The target is the secretion system C-terminal sorting domain-containing protein from Bergeyella zoohelcum.

Target sequence: MGGSLAAQFHAESFVPKEEVIIAYKNASRDVLVVKTTQQSMKIKSIAIFDILGTQVAQFSTNTNSMEIDLSRLRNGKYLMSYSLNDNTQKVKQIIKQ

Starting binder sequence: SFPALLDRMLRELERKGITQIDEFTAIFLRFTQRSRSDESITERELRRMLTDAFDRFVREMLQ

Predicted structure:
Amino acid sequence: MGGSLAAQFHAESFVPKEEVIIAYKNASRDVLVVKTTQQSMKIKSIAIFDILGTQVAQFSTNTNSMEIDLSRLRNGKYLMSYSLNDNTQKVKQIIKQ
Amino acid sequence: SFPALLDRMLRELERKGITQIDEFTAIFLRFTQRSRSDESITERELRRMLTDAFDRFVREMLQ
């Protein structure tokens, strides 16, 4: 017997679609942790840009998780561009405080 | 300043209930990168381009 369509649709629409999680490792916010939400998803590259589009960091990897040292960056907003093993590229805002 | 511009745009998306902030952030980055590779684009033109892109994005998300 199939479940109600409304219940199935409602449950599916609430599922978060986050591919990565961003957190700071310490209180000084000098280390950024980037983690995929699924074991099958690998980070292939990360590039960090200032708000004017200048690249300030670039990394190549193949891991579910990596740490990025922000200690040399001036305080402010940055844009993190990342690619995953399915070749998608996406951008998240990050803050160095 | 451009950091303030992005902040205002993202806050406006939130105010309008638009949750696709990462998608707009990617658009913003593409325009600033384009401006860096094309020296003929002035700061004033970049601001206009970003504002136009923001308005289009809002219209598309509110459909």
């Amino acid at each position: 017997m199939g479940g109600s369509l409304a219940a199935q649709f409602h449950a599916e629409s609430f599922v978060p679609k986050e591919e990565v999680i961003i957190a700071y490792k310490n209180a000084s916010r000098d280390v950024l942790v980037v983690k995929t939400t699924q074991q099958s998803m690998k980070i292939k590259s990360i590039a960090i840009f200032d708000i004017l589009g200048t690249q300030v960091a670039q990394f190549s990897t193949n891991t579910n998780s990596m740490e990025i040292d922000l200690s040399r960056l001036r305080n402010g907003k940055y844009l993190m561009s990342y690619s995953l093993n399915d070749n998608t590229q996406k951008v998240k805002q990050i803050i160095k405080q | 300043s451009f950091p303030a511009l992005l902040d205002r745009m993202l806050r406006e998306l939130e105010r309008k209930g638009i949750t696709q902030i990462d998608e707009f952030t990617a658009i913003f980055l593409r325009f600033t990168q384009r401006s860096r590779s094309d020296e003929s684009i002035t700061e004033r033109e970049l601001r206009r381009m970003l504002t136009d892109a923001f308005d289009r994005f809002v219209r598309e998300m509110l459909q």

All structures and binding outcomes here are computer predictions, not measurements.

Q: In the binder's first helix, L6 rests against I51 in a target loop. What does L to Y at position 6 do to binding?

A: It strengthens predicted binding. Y6 keeps the I51 contact and also reaches target Q93. A flat aromatic ring may cover this surface better than leucine does. This mutant becomes the parent sequence, the base for further mutations.

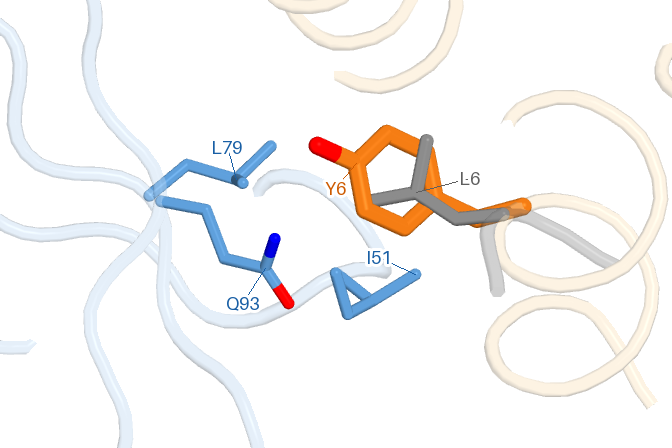
L to Y at position 6, with the old side chain gray, the new one orange, and target I51, L79 and Q93 blue. Only one of the repeated predictions is pictured each time, with dashes for its possible hydrogen bonds; the text counts only contacts that most of the models share.

Q: Binder F2 lies against target L52. What is the expected outcome of F to L at position 2?

A: Binding is likely improved relative to the parent sequence, and the mutation is kept. L2 touches the same L52, while binder Y6 loses its packing against target Q93, so the contacts do not explain the gain.

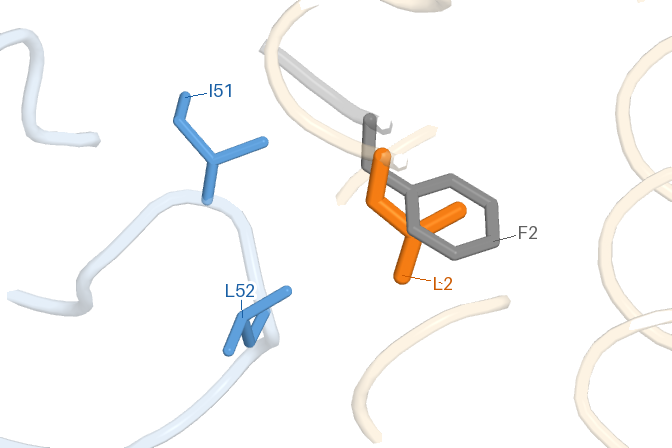
F to L at position 2, beside target I51 and L52.

Q: Binder P3 touches target I51, and D7 forms a salt bridge with target K77. Do P to E at position 3 and D to A at position 7 together leave the target bound more firmly?

A: No, far less firmly in the prediction, so the parent sequence stays. E3 still meets I51, but A7 only grazes K77. Losing the salt bridge or placing a charge beside hydrophobic I51 could each be costly, and this mutant cannot separate them.

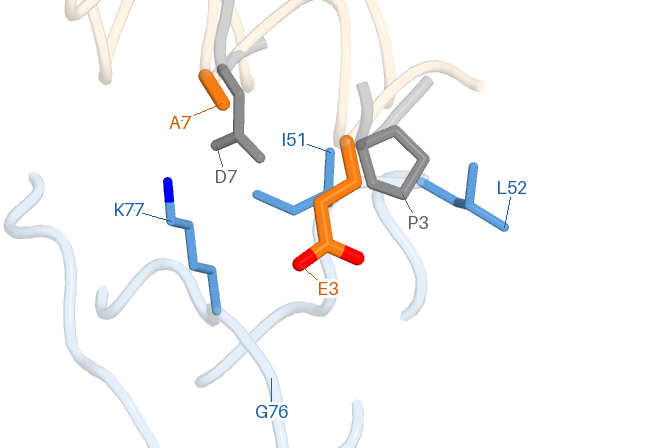
P to E at position 3 and D to A at position 7, with target I51, L52, G76 and K77.

Q: In the binder's second helix, F28 sits against target I51. Does F to Y at position 28 make a better binder?

A: Yes, it is predicted to be better, and it becomes the parent sequence. Y28 touches target I51 and L79 and hydrogen bonds to the I51 backbone. The added hydroxyl probably anchors the ring to the loop without sacrificing hydrophobic contact.

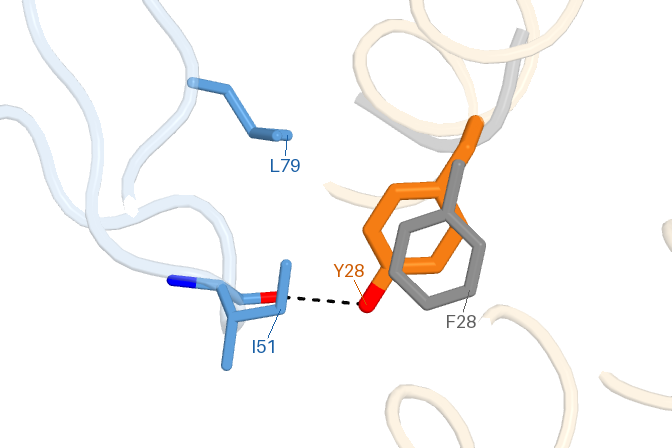
F to Y at position 28, with target I51 and L79.

Q: R59, in the binder's third helix, has no stable contact with the target. How does R to E at position 59 affect binding?

A: Predicted binding holds steady. E59 makes no lasting contact either, which is probably why reversing the charge matters little. The parent sequence keeps R59.

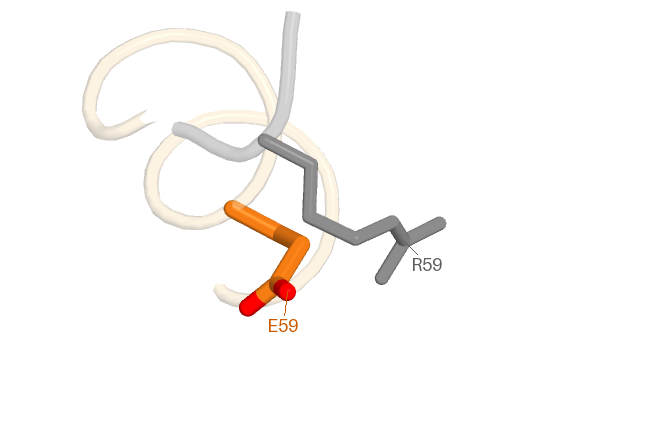
R to E at position 59, with no target residue near enough to show.

Q: Binder T32 nestles against target L52 and G53. What outcome is expected from T to N at position 32?

A: Binding is likely to be severely impaired, so T32 stays. N32 keeps both contacts and even adds a hydrogen bond to the backbone of target I51. The contacts alone do not account for the loss, though a larger, more polar amide may fit this spot poorly.

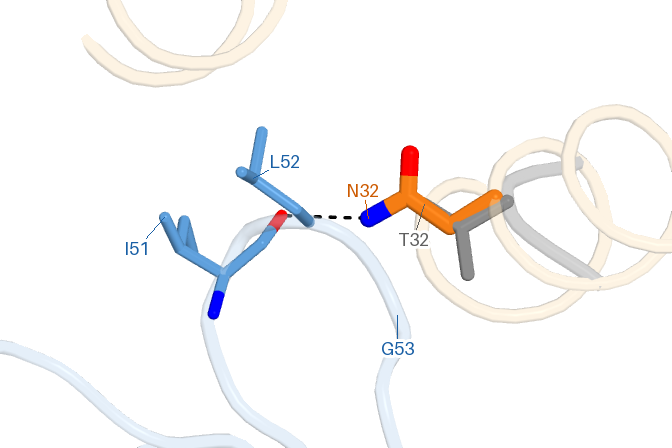
T to N at position 32, against target I51, L52 and G53.

Q: Binder D7 pairs with target K77, while Y28 touches target I51 and L79 and bonds to the I51 backbone. Is the target held more firmly with D to E at position 7 and Y to F at position 28?

A: No, less firmly as modelled, and neither is kept. E7 preserves the salt bridge, but F28 loses the hydrogen bond and L79, and binder T32 slips from the loop. Undoing the earlier gain at position 28 is the likely cause, leaving the effect of E7 uncertain.

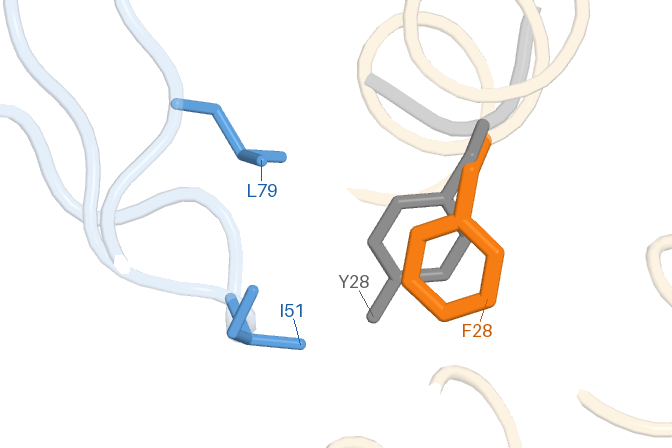
Y to F at position 28, with target I51 and L79.

Q: Binder T32 contacts target L52 and G53 in the parent sequence. Does T to S at position 32 give a better binder?

A: No, a poorer one is predicted, and threonine remains. S32 only brushes the loop, and binder Q33 loses a hydrogen bond to the backbone of target G53. Threonine's methyl group probably supplies packing that serine cannot.

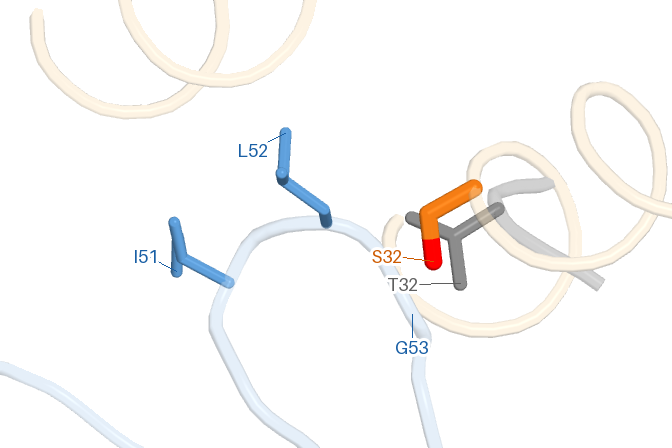
T to S at position 32, near target I51, L52 and G53.

Q: Binder P3 touches target I51 and L52, and A26 sits on V91 in a target strand. What do P to V at position 3 and A to I at position 26 do to binding?

A: They greatly weaken predicted binding, and both are dropped. The binder can no longer be placed reliably, so its new contacts are unknown. Isoleucine may crowd the strand, or losing proline may alter the start of the first helix, but neither is tested alone.

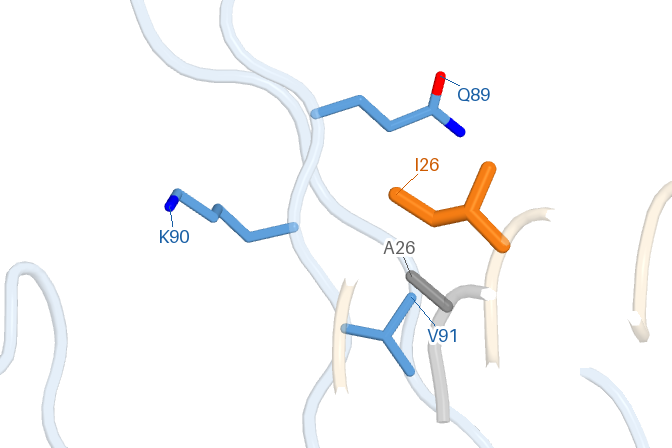
A to I at position 26, with target Q89, K90 and V91.

Q: Binder D22 forms a salt bridge with target K92, close to the similarly charged target E18. What should be expected of D to E at position 22?

A: Binding is likely impaired, so D22 stays. E22 keeps the salt bridge, adds packing against K92 and remains near E18. Its charge may sit less favorably, but the contacts give no clear reason.

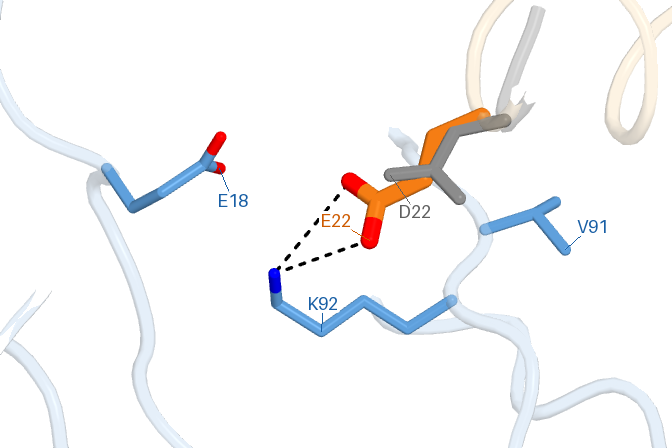
D to E at position 22, among target E18, V91 and K92.

Q: Binder T25 lies on target L79 and V91, while Y28 meets target I51 and L79 and bonds to the I51 backbone. Do T to A at position 25 and Y to W at position 28 tighten the hold?

A: Yes, the computed hold is firmer, and both enter the parent sequence. A25 hardly reaches L79 or V91, and W28 keeps the packing and hydrogen bond at I51 but leaves L79. Binder L2 regains target L52 and Y6 gains target K77 and Q93, while binder L29 and T32 lose packing on target V91 and G53, respectively. Alanine may make room for the larger ring, though neither mutation can be credited alone.

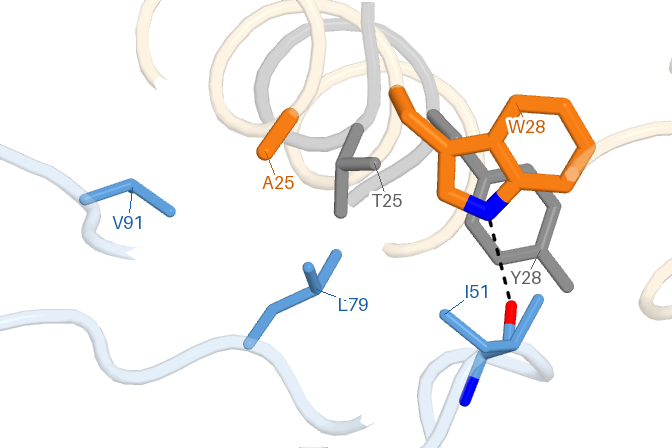
Y to W at position 28 and T to A at position 25, with target I51, L79 and V91.

Q: Binder D22 now lies against target K92, forms a salt bridge with it and hydrogen bonds to the backbone of target Q93. Does D to Q at position 22 improve on the parent sequence?

A: No, they are predicted to be on par, and D22 remains. Q22 loses the salt bridge but keeps the other contacts, suggesting that the charge is dispensable here.

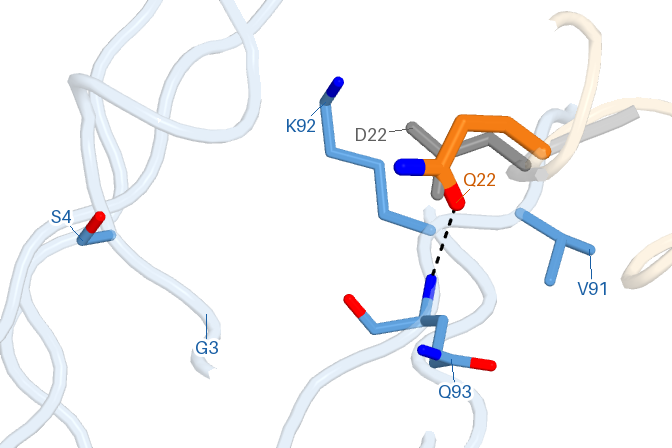
D to Q at position 22, with target V91, K92 and Q93.

Q: Binder Q33 leans on target F49 and hydrogen bonds to the backbone of target G53. What does Q to R at position 33 do to binding?

A: Nothing notable is predicted, so Q33 stays. R33 preserves both interactions and adds packing against G53. Either long side chain with a hydrogen-bonding tip seems to serve.

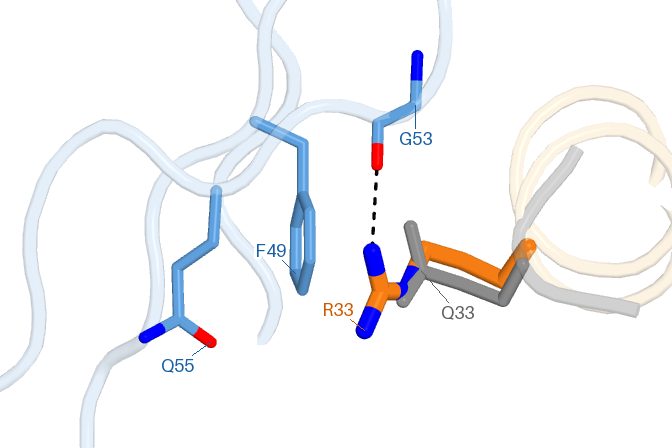
Q to R at position 33, beside target F49, G53 and Q55.

Q: Binder P3 rests on target I51 and L52, while T32 now only skims that loop. What is expected from P to F at position 3 with T to V at position 32?

A: Binding is likely comparable, and the parent sequence is unchanged. F3 touches the same residues as proline, and V32 settles against L52, while binder Q33 loses its bond to target G53. Gains and losses may cancel.

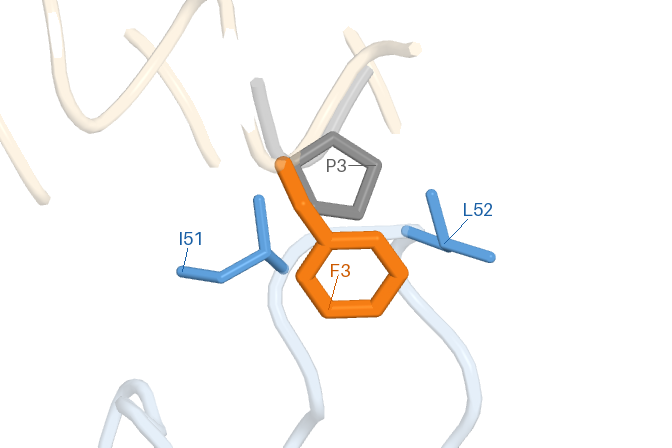
P to F at position 3, with target I51 and L52.

Q: Binder Y6 contacts target I51, K77 and Q93, with a hydrogen bond to Q93. Does Y to H at position 6 leave the target more firmly bound?

A: No, about as firmly in the prediction, and Y6 is retained. H6 keeps only I51. Binder W28 and L29 gain target L79 and V91, respectively, while binder P3 loses I51. A ring against I51 may matter more than the bond to Q93.

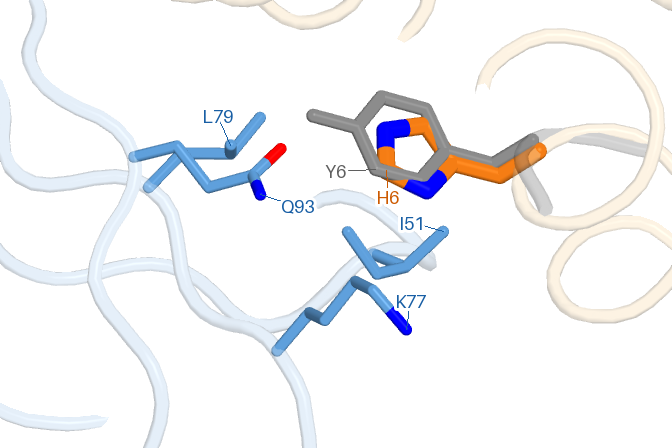
Y to H at position 6, with target I51, K77, L79 and Q93.

Q: Binder I21 makes only glancing contact with target Q93. Is the mutant with I to Y at position 21 a better binder?

A: No, the two are modelled as on par, and I21 stays. Y21 finds no consistent partner, suggesting that this position contributes little.

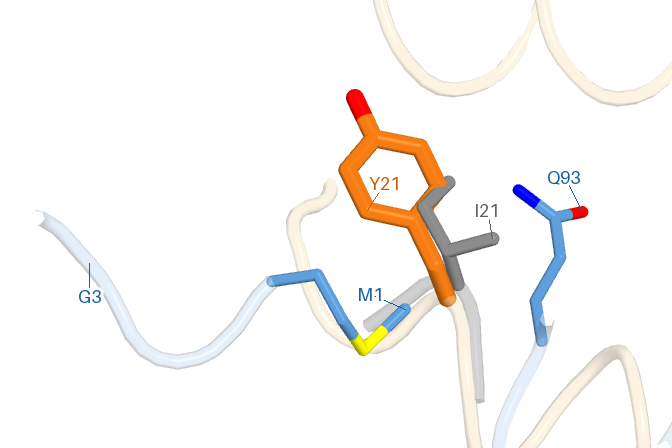
I to Y at position 21, near target M1, G3 and Q93.

Q: Binder T32 lightly touches target I51, L52 and G53. What does T to V at position 32 do on its own?

A: Predicted binding holds steady, so T32 remains. V32 again meets L52, and binder Q33 again loses its bond to G53. Valine shares threonine's compact, branched shape, which may matter more than the hydroxyl.

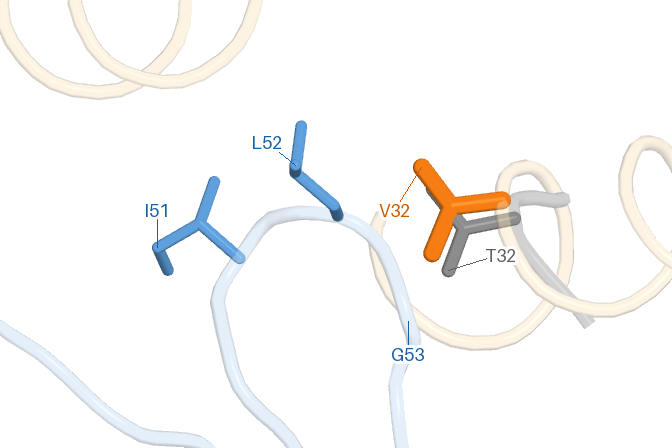
T to V at position 32, against target I51, L52 and G53.

The best design of the series carries F to L at position 2, L to Y at position 6, T to A at position 25 and F to W at position 28. It is predicted to bind far better than the start, with a confidently modelled interface.

Final binder sequence: SLPALYDRMLRELERKGITQIDEFAAIWLRFTQRSRSDESITERELRRMLTDAFDRFVREMLQ

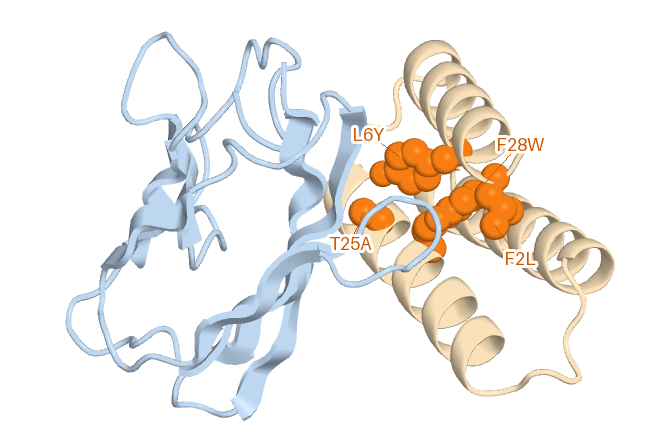
The final complex, with the target pale blue, the binder pale orange and side chains that differ from the start as orange spheres.

The predictions favor a binder that covers the target's I51 to T54 loop and nearby strands with two helices. On the first, they favor leucine at position 2 against target L52 and an aromatic ring at 6 against I51, with binder P3 on the loop and D7 and L10 meeting target K77.

On the second, position 28 does best with a ring that can hydrogen bond to the target's I51 backbone, especially tryptophan paired with alanine at 25. Position 32 suits threonine or valine, 22 aspartate or glutamine, and 33 glutamine or arginine. Binder A26 and L29 cover the target strands and R36 lies along the loop, though none is varied alone.

The predictions disfavor asparagine or serine at 32, glutamate at 22 and phenylalanine at 28. They also weigh heavily against two binder combinations: E3 with A7, and V3 with I26.